User: The target is a type II toxin-antitoxin system toxin of the RelE/ParE family, from Bacteroidota.

Target sequence: MADYAFLFVPIAANEYEEAFRWYEEKSVIAADGFIVAVQEAVNAVCTHPERYRNTYKNLRELTLKKYPFNLIYYIDELNKLIIIVSIYHHKRNPRRKYTKKR

Starting VH and VL, each numbered sequentially: VH: QVQLVQSGSEVKKPGASVTVSCKASGYISRSSLIHWVRQAPGQGLEWIGWIFVSNGVTNYGQKFEDRVSMTRETSISTAYMELRSLRSDDTAVYYCLTTDYLTFTQENYWGQGTLVTVSS VL: DIQMTQSPSTLSASVGDRVTITCRASQTVSIFLAWYQQKPGKAPNILIYKASTLHNGVPARFSGGGSGTEFTLTISGLQPDDFATYYCQQYNTLQWTFGQGTKVEIK

This is the structural model for those sequences.
Amino acid sequence: MADYAFLFVPIAANEYEEAFRWYEEKSVIAADGFIVAVQEAVNAVCTHPERYRNTYKNLRELTLKKYPFNLIYYIDELNKLIIIVSIYHHKRNPRRKYTKKR
Amino acid sequence: QVQLVQSGSEVKKPGASVTVSCKASGYISRSSLIHWVRQAPGQGLEWIGWIFVSNGVTNYGQKFEDRVSMTRETSISTAYMELRSLRSDDTAVYYCLTTDYLTFTQENYWGQGTLVTVSS
Amino acid sequence: DIQMTQSPSTLSASVGDRVTITCRASQTVSIFLAWYQQKPGKAPNILIYKASTLHNGVPARFSGGGSGTEFTLTISGLQPDDFATYYCQQYNTLQWTFGQGTKVEIK
């Protein structure tokens, strides 16, 4: 099967780093687990890009294991590329998770 | 720690092509990109494009889109940039550099640069 | 696309001086701006990313500020090693753009 590559847009990379730092201040074990959860979610999406629910326009999302965050992405099928647009906490305003950056 | 080593300098005539190589050590992430940036003598930095190492997907600057090709050979951890139809204003030092979003260290490792001279 | 304009193009300073370099973007780049230092014959080295975050190993005398379209790099207490050319770079988009550079010369 063809593997997709992935790319975090800058705002998503910043959200990821901020969440990681927040957990790091609380517990190194929680922070390490968060990295693993993100890596597992990215791998799942890159393996089965269409498996997860289309929730807004061309955006899809899945929930991280054990963490209250969703990974939001779209598929560039021509380039076999997954564009991760947000890593979003469940308690945040839903409209903010769809803020576009291009 | 990633180290990028580029091929040696080149002297070319106008109309020719040049290929610059960039070999990486310890380079394994699915999110890793190799960027190419050039610098003409006495001038600033100019981004040329990037390639995903994992699958070879590319994104080129508009100025270079019809003259540049970026490839990689994963078995030897090497990326390549070919610039075709050379002109005298393509004389520059060409750099490769890598980035990786997932490590949060802003992995920003540059090769040593490759001087390409296009003499009329 | 997004143009990055630095000022000044050249500045002369003495060891111990405080210098400030500005970078303006033609449209917002949020906080996704990096600063690089380059010495003659060498590749650039990143100093700052996310507008104000120092890269590991960068001396504390370097600081960055700004957001949106206006950014600064400040060197407090200039050292002999700091005489170099400095570039800003936006990475808010997947197509990078650099400022034209600011050369910091010894007075």

The structures and the binding outcomes discussed here are all computed; none is a laboratory measurement.

The first candidate changes F to H at position 32 of VL, in CDR-L1. How does it fare?

Advisor: It scores below the parent sequence in predicted affinity, so F32 stays. In the parent model, VL F32 packs against P10, I11 and N14 of the target. The model of the variant is too uncertain to show what H32 does instead. A likely reason is polarity: histidine is more polar than phenylalanine and suits a largely nonpolar contact less well.

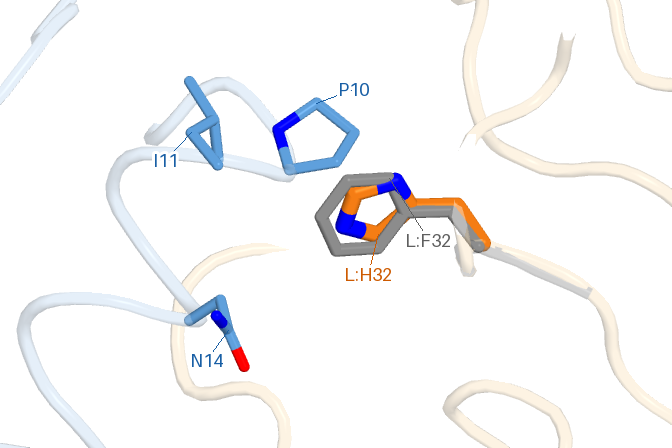
VL F32 (gray) and H32 (orange) near target P10, I11 and N14 (blue), with the variant laid onto the earlier design's pose. Dashes in these pictures mark polar contacts in a single prediction; only those that persist from model to model count as bonds in the text.

User: Next, L to I at position 33 of VH, in CDR-H1. What does that do?

Advisor: Predicted affinity is essentially unchanged, and the parent sequence is kept. VH L33 sits against target L7, and the contacts of I33 are not modelled reliably. Leucine and isoleucine are both nonpolar and equal in size, which probably explains why the swap matters so little.

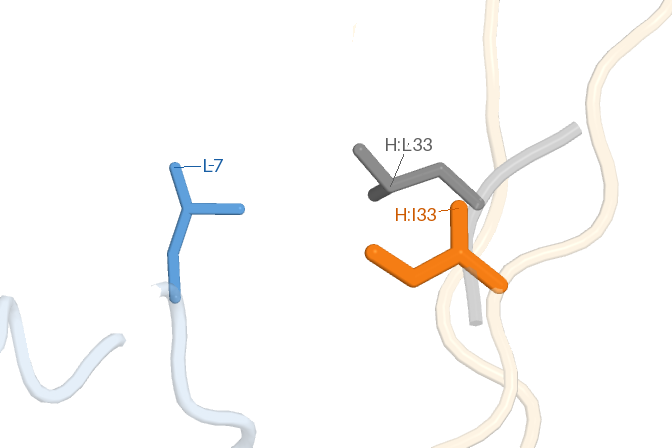
VH L33I beside target L7.

User: The next candidate combines three changes: N to G at position 55 of VH (CDR-H2), Y to R at position 101 of VH (CDR-H3), and N to Y at position 92 of VL (CDR-L3).

Advisor: Together they are computed to be unfavorable, and none is carried forward. In the parent, VH N55 hydrogen-bonds to the backbone of target K80, VH Y101 packs on L7 and F8, and VL N92 makes only slight contact with P10. No dependable pose exists for the variant. Glycine has no side chain to replace the N55 bond, and R101 would bring charge to a nonpolar area. Either could contribute, but the trial cannot separate them.

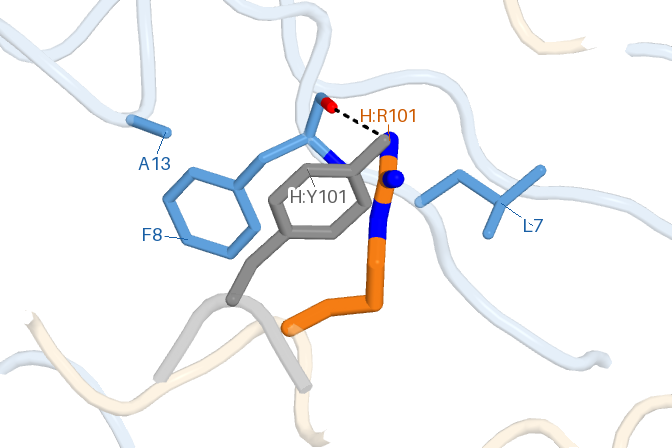
VH Y101R near target L7, F8 and A13.

User: Another triple: S to R at position 31 of VH (CDR-H1), F to Y at position 32 of VL (CDR-L1), and L to I at position 94 of VL (CDR-L3).

Advisor: This candidate scores below the parent sequence in the predictions, so all three changes are dropped. Before the change, VH S31 packs on target F6, VL F32 on P10, I11 and N14, and VL L94 on L7. The new contacts are unclear. Two of the changes add polarity or charge beside nonpolar target residues, a plausible cause, though no single change can be blamed.

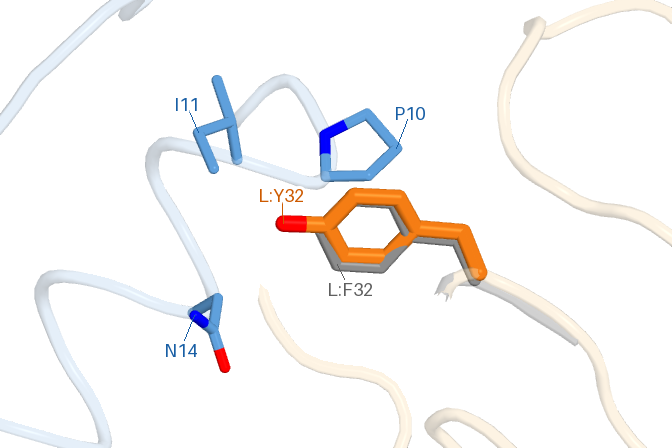
VL F32Y near target P10, I11 and N14, with the variant laid onto the earlier design's pose.

User: What about T to P at position 93 of VL, in CDR-L3?

Advisor: Predicted affinity decreases, and T93 remains. Its modelled partner is R102, near the target's C-terminus; where P93 would settle is not resolved. Proline lacks threonine's polar hydroxyl, which may make it a poorer neighbor for a charged arginine.

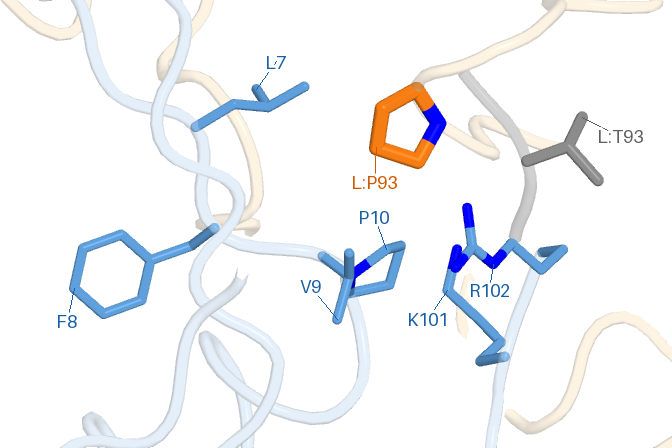
VL T93P near target L7, F8, V9, P10, K101 and R102, with the variant laid onto the earlier design's pose.

User: Back to position 32 of VL, this time F to W.

Advisor: The change is computed to be unfavorable, and the parent sequence stands. F32 has the same three neighbors, P10, I11 and N14, while W32 has no trustworthy placement. Tryptophan keeps the aromatic character but is larger, so the space beside these residues may be too limited for it.

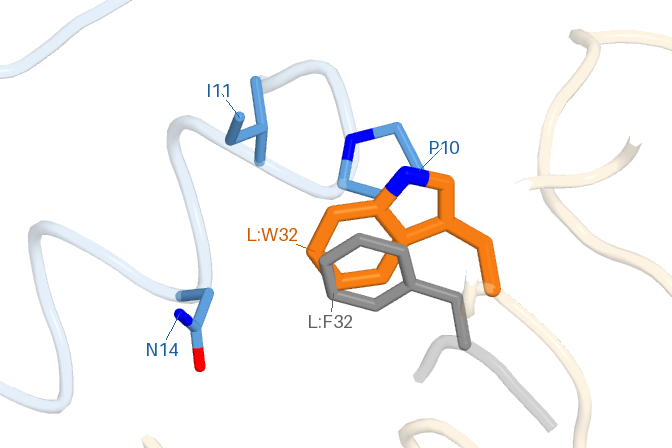
VL F32W near target P10, I11 and N14.

User: Now three changes in VH: L to S at position 33 (CDR-H1), Y to D at position 101 and F to Q at position 104 (both CDR-H3).

Advisor: The candidate scores below the parent sequence in predicted affinity and is not adopted. L33 packs on target L7, Y101 on L7 and F8, and F104 on Y16, E17 and F20. The variant's own contacts cannot be read with confidence. All three replacements are polar or charged where the parent meets mostly nonpolar side chains, which probably weakens packing. How much each one costs is unknown.

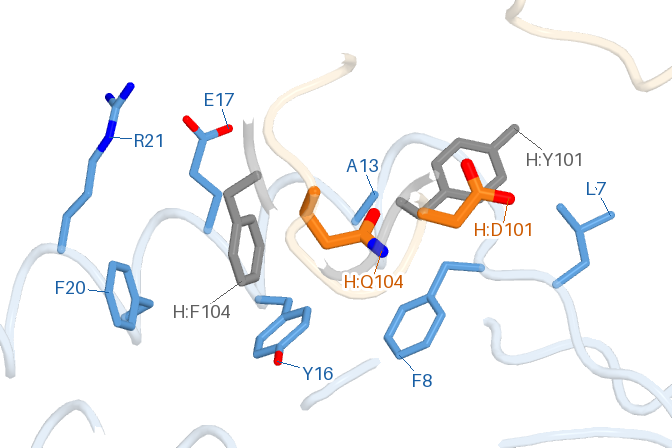
VH Y101D and F104Q near target L7, F8, A13, Y16, E17, F20 and R21.

User: Position 32 of VL again, now F to V.

Advisor: Predicted affinity decreases here too, so F32 is retained. Valine is nonpolar, but it is smaller than phenylalanine and not aromatic. It may therefore fill less of the space beside target P10, I11 and N14, although its actual pose is uncertain.

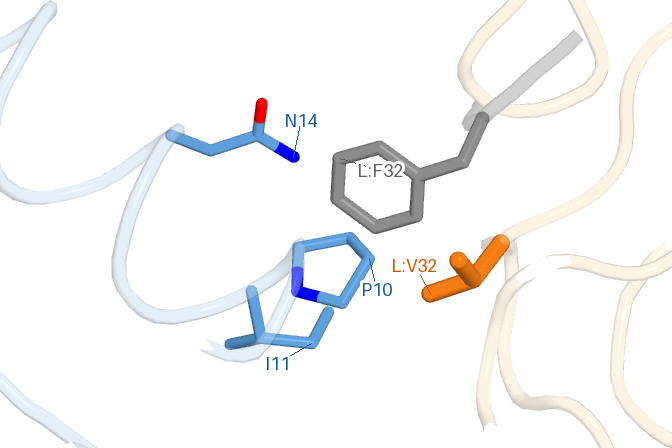
VL F32V near target P10, I11 and N14.

User: A triple in VL: I to K at position 31 and F to I at position 32 (both CDR-L1), plus Y to F at position 91 (CDR-L3).

Advisor: The predictions put it level with the parent sequence, which is left as it was. I31 has no steady target contact in the parent, F32 packs on P10, I11 and N14, and Y91 just grazes P10. The variant's contacts are not settled. Isoleucine is nonpolar and bulkier than valine, so it may be a tolerable substitute at 32, but the other two changes could be masking a loss.

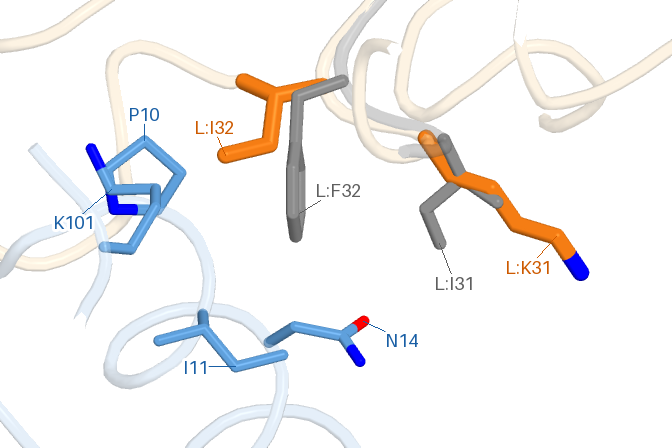
VL I31K and F32I near target P10, I11, N14 and K101, with the variant laid onto the earlier design's pose.

User: Then Y to P at position 101 of VH, in CDR-H3.

Advisor: Predicted affinity increases, and P101 joins the parent sequence. Y101 packed on target L7 and F8; P101 packs on F6 instead. Elsewhere, VH N55 gains a hydrogen bond to the backbone of Y4, the backbone of VH L102 gains one to Y16, and VH V57 moves its packing from N79 to A5. A smaller nonpolar residue may simply fit this region better than tyrosine.

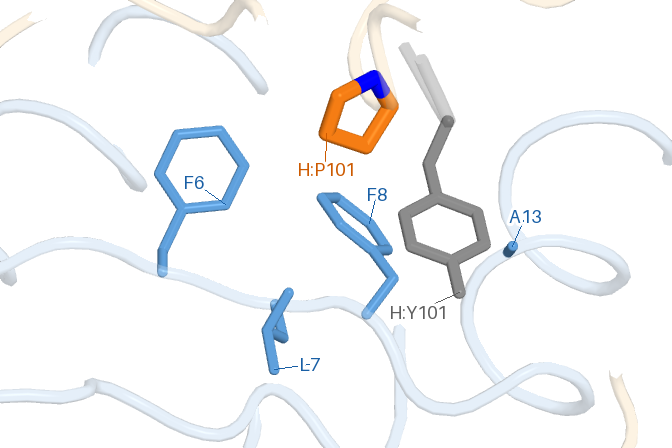
VH Y101P near target F6, L7, F8 and A13.

User: On that parent, F to Y at position 104 of VH, also in CDR-H3?

Advisor: It scores below the parent sequence in the predictions, so F104 stays. The modelled pose shifts: F104 packs on target Y16, E17, F20 and I35, whereas Y104 packs on L7 and P10. The hydrogen bonds from N55 to the Y4 backbone and from the L102 backbone to Y16 disappear, while P101 gains packing on L7 and a backbone bond with F8. Tyrosine's added hydroxyl may be unwelcome in the mostly nonpolar site that F104 occupies.

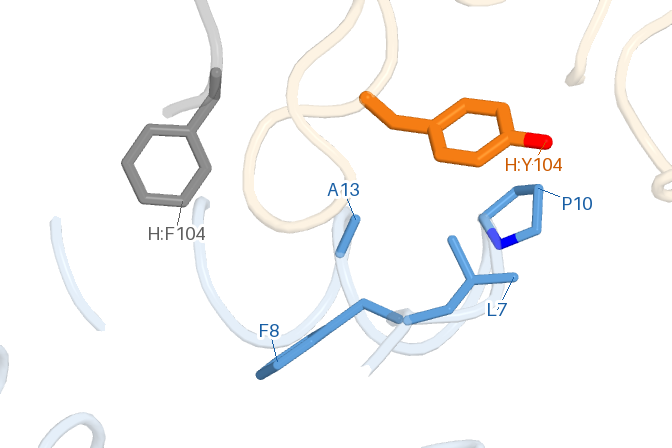
VH F104Y near target L7, F8, P10 and A13, with the old binder laid onto the new pose.

User: The next candidate has F to L at position 52 and N to R at position 55 of VH (both CDR-H2), and H to Q at position 55 of VL (CDR-L2).

Advisor: Predicted affinity increases by a large margin, and all three changes enter the parent sequence. F52 packed on target A5 and F6; L52 packs on L7. N55 hydrogen-bonded to the backbone of D3 and Y4; R55 keeps the bond to D3 and adds packing on A5. VL position 55 has no steady contact either way. The pose also shifts, bringing VH R30 onto F6 and V57 back to N79. Arginine's positive charge near acidic D3 may help, but the gain belongs to the set, not to any one change.

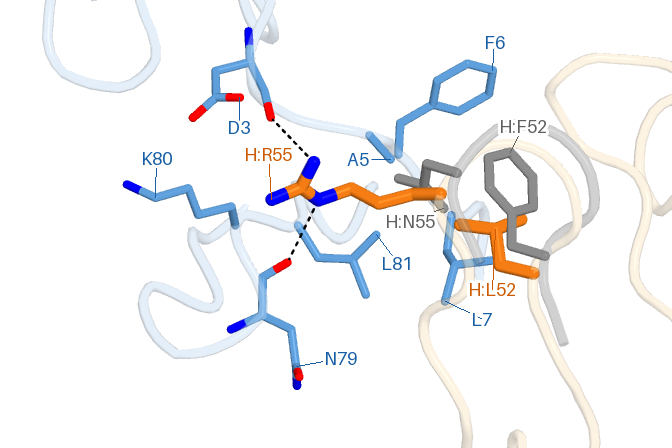
VH F52L and N55R near target D3, A5, F6, L7, N79, K80 and L81, with the old binder laid onto the new pose.

User: From there, Q to G at position 106 of VH, in CDR-H3.

Advisor: This change is computed to be favorable, and G106 is carried forward. Q106 made only marginal contact with target E17, and G106 makes no steady one. The contacts therefore do not explain the gain; at most, they suggest that Q106 contributed little.

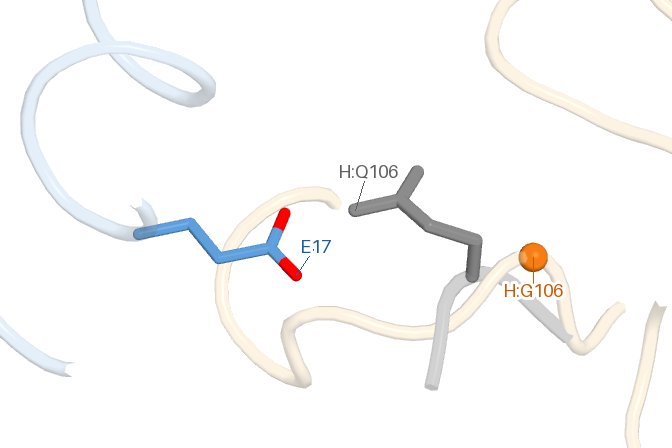
VH Q106G near target E17.

User: Three more in VH: S to T at position 54 and V to L at position 57 (both CDR-H2), with D to H at position 100 (CDR-H3).

Advisor: The candidate scores far below the parent sequence in predicted affinity, and none of it is kept. The changed positions look much as before: 54 stays at the edge of target A5, 57 still packs on N79, and 100 has no steady contact. Nearby, VH R30 loses its packing on F6 and W50 its packing on L7, while S31 gains a hydrogen bond to the F6 backbone. Lost packing fits the direction of the result but hardly accounts for its size.

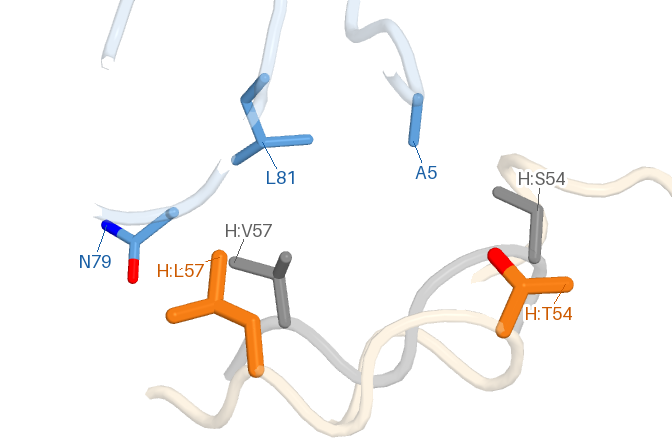
VH S54T and V57L near target A5, N79 and L81.

User: And L to K at position 52 of VH, in CDR-H2?

Advisor: Predicted affinity decreases sharply, so L52 remains. L52 lies lightly against target A5, F6 and L81; K52 keeps only a slight touch on A5. VH R30 also loses a hydrogen bond to N43, despite new packing by R55 on D3 and F104 on I35. A charged lysine is probably a poor match for this nonpolar spot.

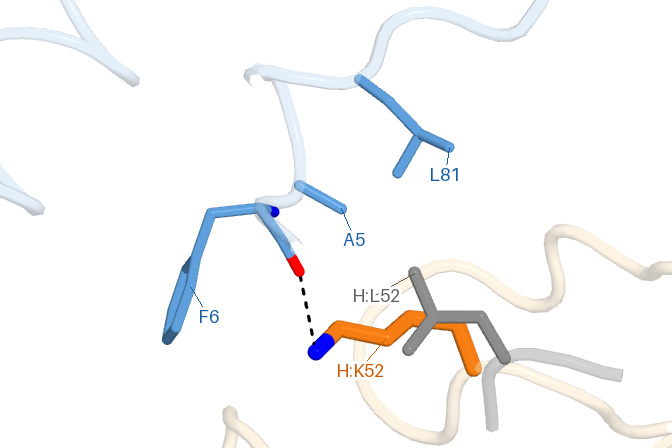
VH L52K near target A5, F6 and L81.

User: Which sequence is the best overall?

Advisor: It is the parent sequence that includes G106. Relative to the start, it carries L52, R55, P101 and G106 in VH and Q55 in VL, and its predicted affinity is far higher.

Best VH and VL: VH: QVQLVQSGSEVKKPGASVTVSCKASGYISRSSLIHWVRQAPGQGLEWIGWILVSRGVTNYGQKFEDRVSMTRETSISTAYMELRSLRSDDTAVYYCLTTDPLTFTGENYWGQGTLVTVSS VL: DIQMTQSPSTLSASVGDRVTITCRASQTVSIFLAWYQQKPGKAPNILIYKASTLQNGVPARFSGGGSGTEFTLTISGLQPDDFATYYCQQYNTLQWTFGQGTKVEIK

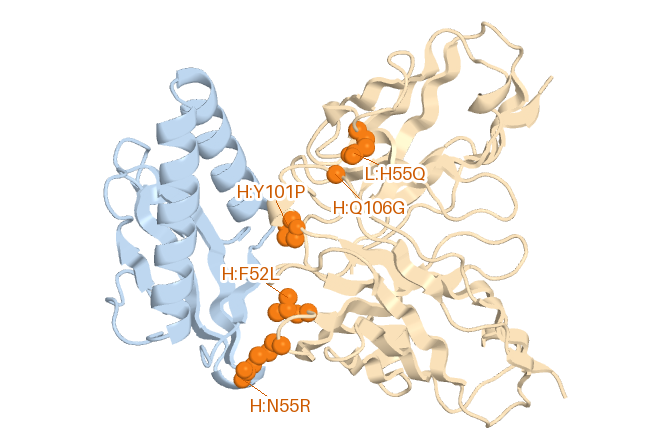
The whole final complex, with the target pale blue, the binder pale orange and the side chains that differ from the start as orange spheres.

User: What does this target want from a binder?

Advisor: The predictions favor nonpolar side chains against the target's F6, L7 and F8 strand and the neighboring helix residues P10, I11, Y16 and F20. In VH, L102 and F104 carry much of that contact. F104 is best left alone: Y lowers the prediction by itself, and Q does so alongside other changes. Position 33 accepts L or I, while S appears only in an unfavorable set.

At VH 101, small, nonpolar P is favored over Y; R and D appear only in losing combinations. At VH 52, L is favored over K, though its advantage over F was never isolated. R at VH 55 looks promising beside D3, with the same caution.

In VL, F32 suits P10, I11 and N14 better than H, W or V does. Y fell within a losing set and I within a neutral one, so those two remain less certain. T93 is preferred to P. K50 is modelled with a hydrogen bond to N14 and a salt bridge to E17, a sensible pairing of opposite charges, but no change tests it.

What to avoid, on these predictions, is charge or added polarity facing the nonpolar patch, and disturbing VH 54, 57 and 100 together. The gain from G106 is a reminder that contacts alone do not explain every result.